The surface that this nanobody covers on the ribonuclease VapC is largely helical, with adjoining loops, and it mixes aliphatic side chains with small polar and charged ones. The structures and binding effects described here are all computed, and none is measured.

Target sequence: MFMLDTNVLIALQKGDQEVARKLSTLNQESVGISSIVELEFRAGLIRETADSRSYQIGHAILDSVRVYPFDSSAATSGARLKLLSKNSNKMDTLIAAHAIAMGRVLVTNNTKDFENIPGLKLDNWAE

Starting nanobody: QVQLQESGGGLVQAGGSLRLSCAASGNISRILEMGWYRQAPGKEREFVAAIFIVGPINYADSVKGRFTISRDNAKNTVYLQMNSLKPEDTAVYYCASNFGTYWGQGTQVTVSS

A model of the two together, with the target as the first chain:
């Protein structure tokens, strides 16, 4: 059971073959994103030209993935992380908190951003 | 909305071949992936093959080497070439896009022994 980081969605949008191949092997129900990831990805799409291929692929990705709302369970997890990691109040902390709360593996292209977060399971589908 | 229209199902003898087609229409710029699923009587629907618009092709182990998925971008159509058919391939075959976000109506494939 996986939750995808924003950079994984960006890689898919740009045609990354390893991310696409891995997704094609998984049950659709086993993969999703936090609404925090949705926020970051949509912010990127707003900056793109509306007619562009990249813009249309980006919206197709959002139409096709499950989005889990950042709820009270995620917030409780985030409050605990903020206590343990005093300098982590960025979007990455919220994304990690949500993955922990749901008991899912966070997939990211940059595991170094997350490696010191207690209770977080990580995977990297690039390489 | 994306609409998917299947064709090409039918009755075929074991060892024979059949070619399924799935034409996409509507908001086709939003198609990321197209593929085929099948459901035999009394069984759950199972993955057969998929093709990404910008990436790989994937097959279920049970059809590798016998089935080939391909795409005609000009016609927005995906094909499933099914060779060396077996009675176990008998099922309703469904076209789907974007990992099952959109579905066709299904087409019956029957392989007689």
């Amino acid at each position: 059971m996986f939750m995808l980081d924003t950079n994984v969605l960006i890689a898919l949008q740009k045609g990354d073959q390893e991310v696409a191949r891995k997704l094609s092997t998984l049950n659709q129900e086993s993969v999703g994103i936090s609404s925090i990831v949705e926020l970051e990805f949509r912010a990127g799409l707003i900056r793109e030209t509306a007619d562009s291929r990249s813009y249309q692929i980006g919206h197709a990705i959002l139409d096709s993935v499950r989005v889990y709302p950042f709820d009270s369970s995620a917030a409780t997890s985030g409050a605990r992380l903020k206590l343990l990691s005093k300098n982590s109040n960025k979007m990455d902390t919220l994304i990690a908190a949500h993955a922990i709360a749901m008991g899912r593996v966070l997939v990211t292209n940059n595991t170094k951003d997350f490696e010191n977060i207690p209770g977080l399971k990580l995977d990297n589908w690039a390489e | 909305q994306v609409q998917l229209q299947e064709s090409g199902g039918g009755l075929v003898q074991a060892g024979g071949s059949l070619r399924l087609s799935c034409a996409a229409s509507g908001n086709i710029s939003r198609i990321l992936e197209m593929g085929w699923y099948r459901q035999a009587p009394g069984k759950e629907r199972e993955f057969v093959a998929a093709i990404f618009i910008v990436g790989p092709i994937n097959y279920a182990d049970s059809v590798k080497g016998r089935f080939t998925i391909s795409r005609d971008n000009a016609k927005n159509t995906v094909y499933l070439q099914m060779n060396s058919l077996k009675p176990e391939d008998t099922a309703v075959y469904y076209c789907a896009s974007n990992f099952g976000t959109y579905w066709g109506q299904g087409t019956q494939v029957t392989v007689s022994s």

Numbering runs sequentially along each chain and follows no antibody scheme. Initially, binder Arg30 in CDR1 forms a salt bridge with target Asp63, and binder Leu32 rests on target Ile61. CDR2 meets target Ala20, Ser24 and Arg53, while binder Asn98 in CDR3 hydrogen-bonds to target Ser64. Each mutant of the binder is made from, and compared with, the best design so far, the incumbent.

The mutant S29N, R30Y, F52Y, I53V is predicted to bind worse and is set aside. It has no reliable placement on the target, so its contacts are unknown. Tyrosine cannot keep the salt bridge to target Asp63, which is one possible cost.

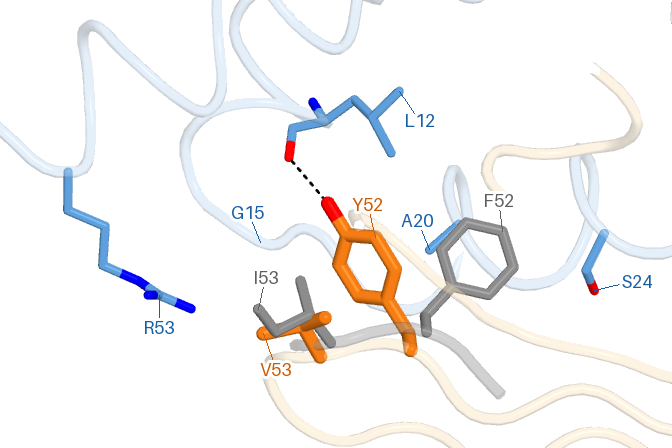
F52Y and I53V near target Ala20, Ser24 and Arg53, with old side chains gray, new ones orange and target residues blue. Each close-up shows one of several predicted models, with close polar atoms joined by dashes; the text goes by what most predictions agree on, which may be fewer bonds.

I53V with G100Q is predicted to improve binding and becomes the incumbent. Valine loosens the contact with target Arg53, but where glycine only grazed target Gln28, glutamine hydrogen-bonds to the backbone of target Leu26. Binder Phe47 also gains contact with target Thr25. These additions plausibly explain the gain, though neither mutation is tested alone.

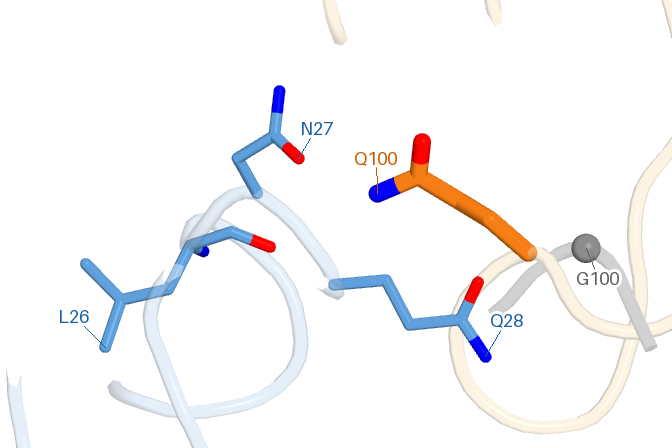
G100Q beside target Leu26, Asn27 and Gln28.

Together, R30G, I31V, L32S and N98Q are expected to hurt greatly. No dependable complex emerges. Glycine removes the charge facing target Asp63, and serine removes the nonpolar bulk against target Ile61, so CDR1 may lose its hold.

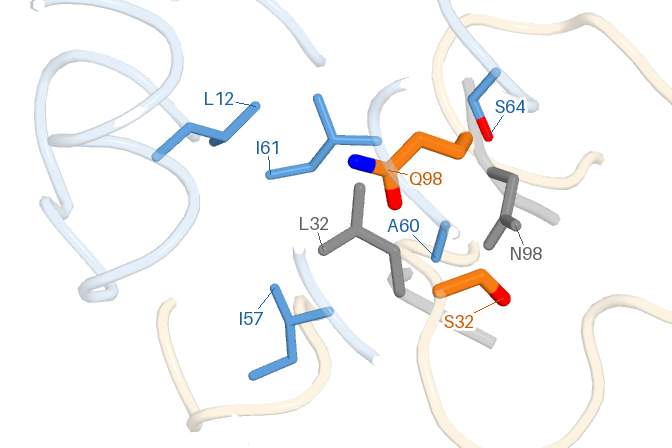
N98Q and L32S near target Ile57, Ile61 and Ser64.

N98T with Q100L is computed to be unfavorable, and its binding position is uncertain. Leucine cannot reproduce glutamine's hydrogen bond to the target Leu26 backbone, and threonine may fall short of target Ser64. Either loss could be responsible.

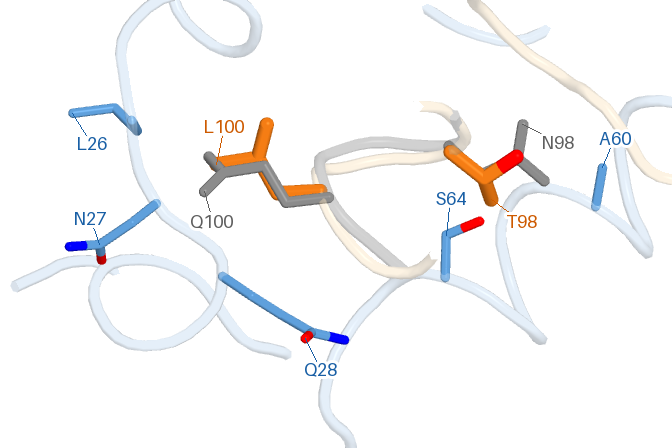
Q100L and N98T near target Leu26, Gln28 and Ser64.

S29G leaves predicted binding about the same, so serine stays. It has no steady target contact, and glycine merely brushes target Gln56, suggesting that little depends on this side chain.

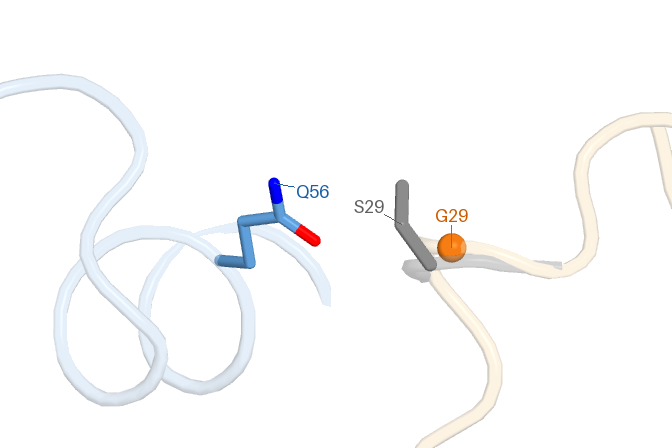
S29G beside target Gln56.

P56E is expected to help and is carried forward. Proline lies against target Gln17 and Ala20, whereas glutamate keeps only Gln17. Elsewhere, binder Glu33 gains a hydrogen bond to target Ser24, binder Phe99 meets target Ala20, and binder Thr101 meets target Ser64, which loses its hydrogen bond to binder Asn98. The benefit may come from this wider adjustment, since the new charge forms no salt bridge.

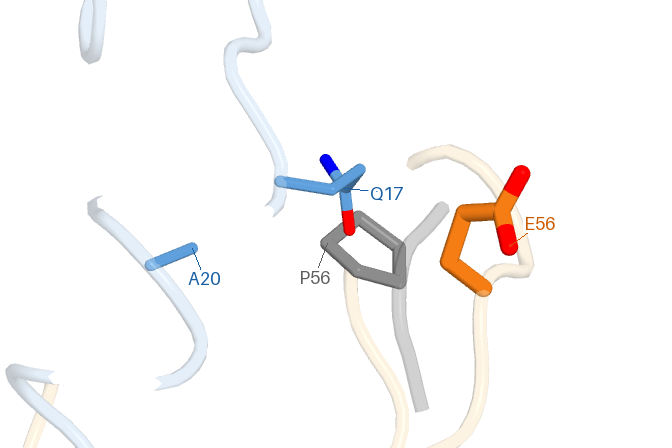
P56E beside target Gln17 and Ala20.

The combination L32A, E56N, F99T, T101R is predicted to bind far worse, with no trustworthy docking geometry. In the incumbent, binder Leu32 covers target Ile57, Ala60 and Ile61, and binder Phe99 covers target Leu12, Ala20, Leu23 and Ser24. Shrinking both probably sacrifices buried nonpolar surface, although the other mutations may contribute.

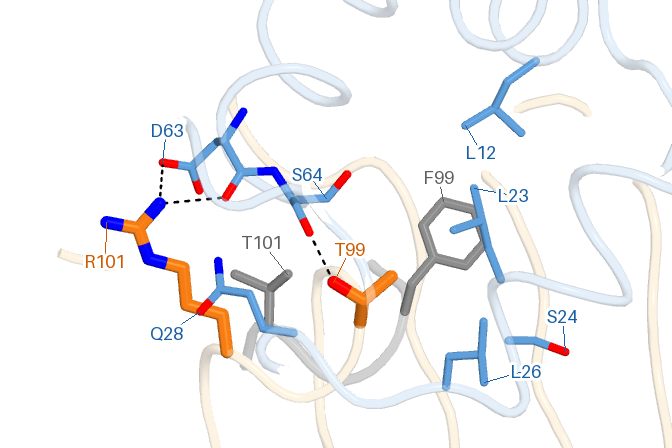
F99T and T101R near target Leu12, Leu23, Gln28 and Ser64.

Q100W with T101Q is predicted to impair binding severely. Binder Gln100 hydrogen-bonds to the backbone of target Ser24 and Leu26, while binder Thr101 hydrogen-bonds to target Gln28. Larger replacements may disturb these directional interactions, but the modelled complex is too uncertain to show how.

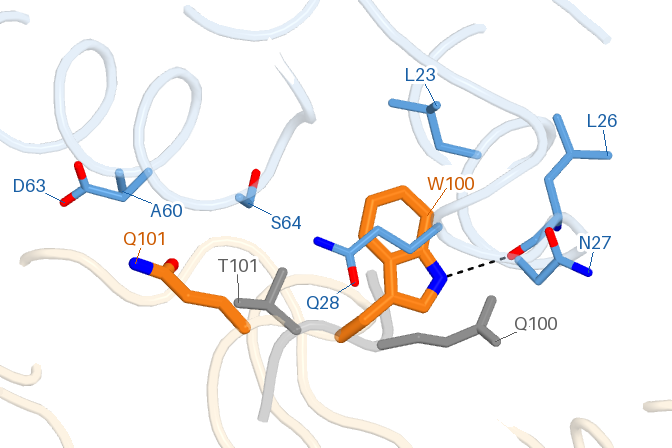
Q100W and T101Q near target Leu26, Gln28 and Ser64.

V54T is computed to be roughly neutral and is not kept. Valine skims target Gln17 and Arg53, and the similarly shaped threonine skims target Gly15, so one marginal contact site replaces another.

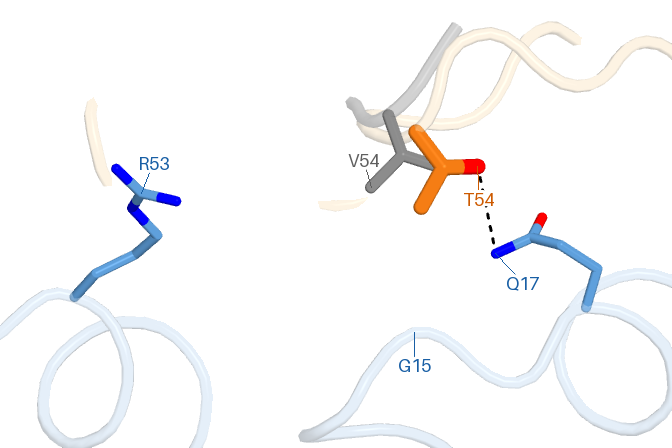
V54T near target Gly15, Gln17 and Arg53.

The mutant L32P, V53I, N58T, T101A is computed to be strongly unfavorable and cannot be placed with confidence. Proline restricts the backbone where leucine covered target Ile57, Ala60 and Ile61, and alanine lacks threonine's hydroxyl for bonding to target Gln28. Both are plausible costs, and neither is isolated.

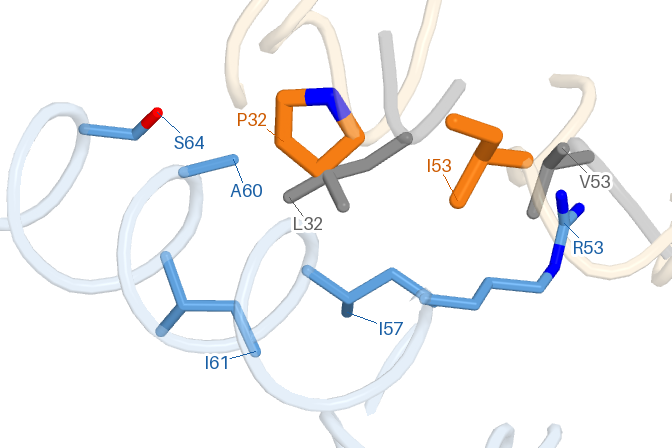
L32P and V53I near target Arg53, Ile57 and Ile61.

F52Y alone is predicted to bind better and becomes the incumbent. Phenylalanine contacts target Ala20; tyrosine also reaches target Gln17, Arg21 and Ser24, and hydrogen-bonds to that serine. A ring bearing a hydroxyl appears to suit this partly polar patch in the present orientation. Recall that the first mutant also contains F52Y: a group's outcome does not settle the value of each member.

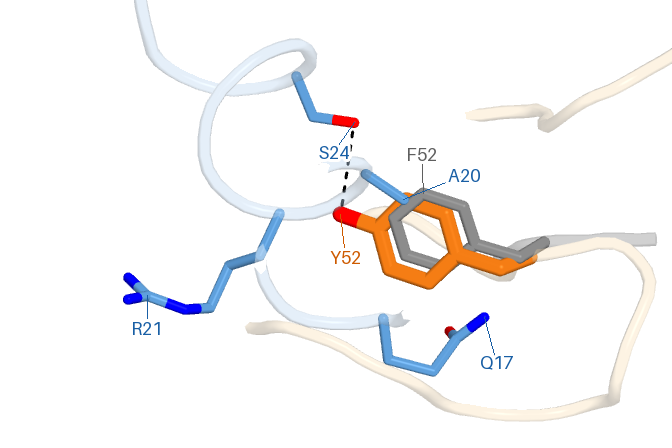
F52Y beside target Gln17, Ala20, Arg21 and Ser24.

On this new background, V54T again makes little predicted difference, and valine remains. Contact moves from target Gln17 to Gly15, with no hydrogen bond appearing for the added hydroxyl.

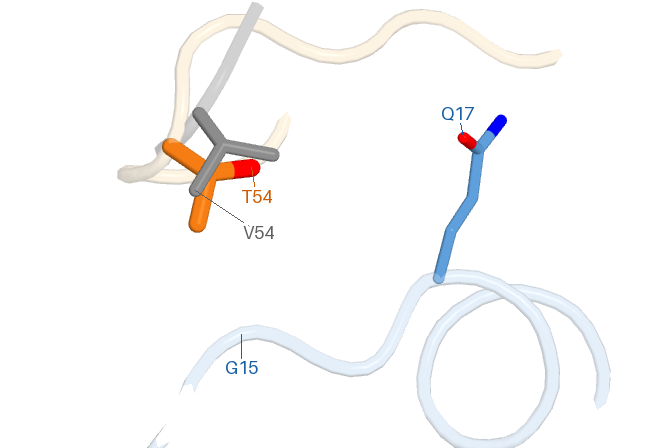
V54T beside target Gly15 and Gln17.

Y52R with F99I is expected to hurt badly, leaving no well-defined bound arrangement. Both mutations remove aromatic rings that lie against target Ala20 and Ser24. Flexible, charged arginine and smaller, branched isoleucine may cover that surface poorly, but their effects cannot be separated.

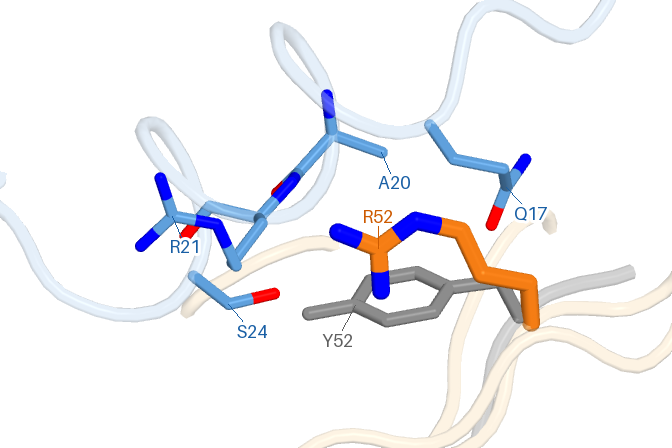
Y52R, laid onto the earlier design's pose, near target Gln17, Ala20, Arg21 and Ser24.

Together, E33L, Y52F, V54T and E56P are predicted to improve binding, and all pass into the incumbent. The nanobody shifts on the target. Binder Leu33 leans on target Ser24, which loses its hydrogen bonds with the former glutamate and tyrosine but gains one with binder Asn58. Restored binder Phe52 contacts target Leu12, Ala20 and Ser24, and restored binder Pro56 spans target Gly15, Gln17 and Ala20. Binder Thr54 meets target Ile57, whereas valine met Gln17.

In addition, binder Val53 gains a backbone hydrogen bond with target Arg53, while CDR1 gives up contacts with target Gln56, Ala60 and Ile57. Two earlier favorable mutations are reversed here, which suggests that the best side chain depends on how the binder sits. No single mutation can take the credit.

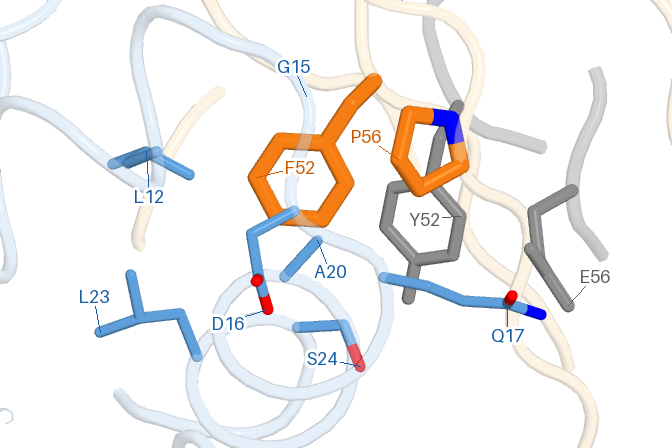
Y52F and E56P near target Leu12, Gly15, Gln17, Ala20 and Ser24.

The mutant R30T, F52Y, P56R, N98W is predicted to bind much worse, and its orientation is unresolved. Threonine may fail to reach target Asp63, while arginine near target Gly15 and tryptophan near target Ser64 may crowd sites that held compact residues.

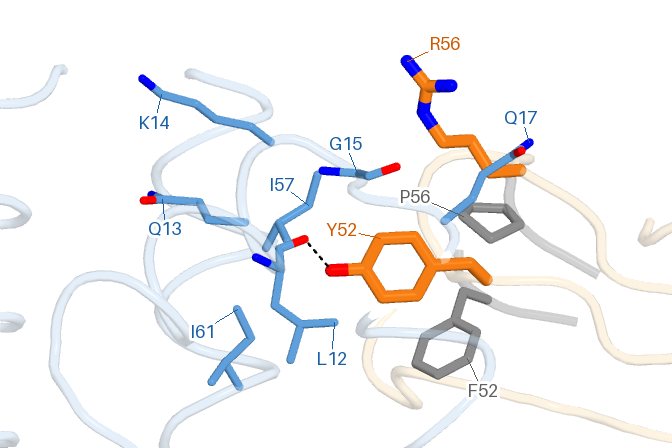
F52Y and P56R near target Leu12, Gly15, Gln17 and Ile57.

The reversal T54V is predicted to impair binding, so threonine stays. Valine retains contact with target Ile57 and adds Gly15, while the binder gains further contacts with target Leu23 and Gln17. The contacts therefore do not explain the loss. Because the same exchange was neutral earlier, the preference seems to depend on its surroundings.

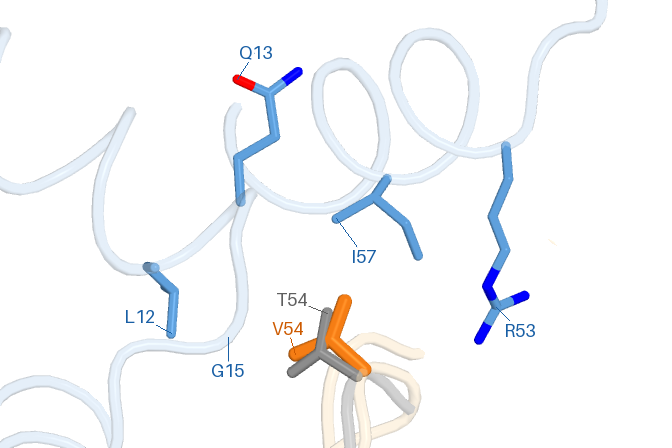
T54V near target Gly15, Arg53 and Ile57.

F99L is expected to leave binding essentially unchanged, and phenylalanine is retained. Leucine keeps contact with target Leu23, Asn27, Gln28 and Val65, along with the main-chain hydrogen bond to Gln28, but gives up target Leu26, Val31 and Ser64. Binder Gln100 loses its bond to target Thr25. New CDR2 contacts with target Leu23 and Gln17 may compensate.

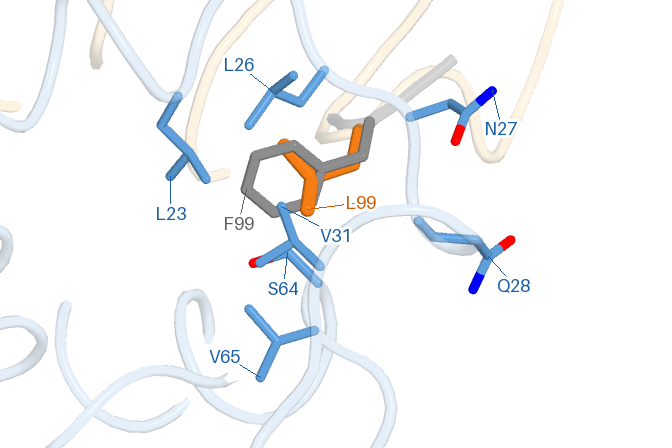
F99L among target Leu23, Leu26, Gln28, Val31 and Val65.

The best design overall carries E33L, I53V, V54T and G100Q, and is predicted to bind far better than the starting nanobody, with a confidently modelled interface.

Final nanobody: QVQLQESGGGLVQAGGSLRLSCAASGNISRILLMGWYRQAPGKEREFVAAIFVTGPINYADSVKGRFTISRDNAKNTVYLQMNSLKPEDTAVYYCASNFQTYWGQGTQVTVSS

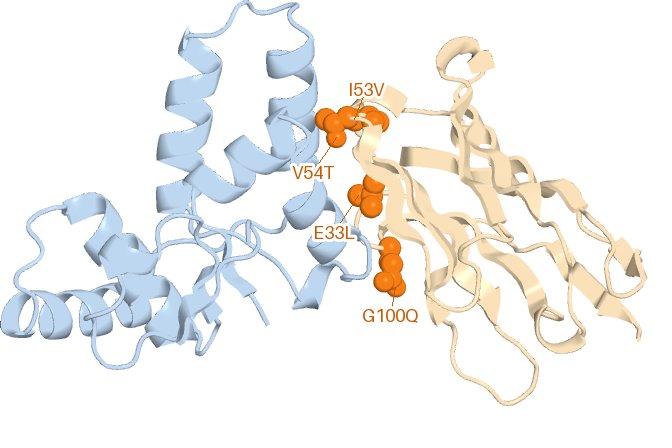
The final complex, with the target pale blue, the binder pale orange and side chains that differ from the start as orange spheres.

For this target, the predictions favor nonpolar packing supported by hydrogen bonds. Binder position 99 suits phenylalanine or leucine against target Leu23 and Val65. Binder Phe52 supplies a ring over target Leu12 and Ala20, with compact Pro56 nearby, and binder Leu32 and Leu33 cover target Ile61 and Ser24, respectively. The favored polar partners are binder Gln100 and framework Tyr37 for the backbone of target Thr25 and Ser24, and binder Asn58 for target Ser24. In this orientation, threonine is preferred to valine at binder position 54.

The predictions discourage shrinking binder Leu32, removing the rings at binder positions 52 and 99 together, and replacing binder Arg30, Asn98, Gln100 or Thr101. These cautions come from combined mutations, so the share belonging to each position remains uncertain.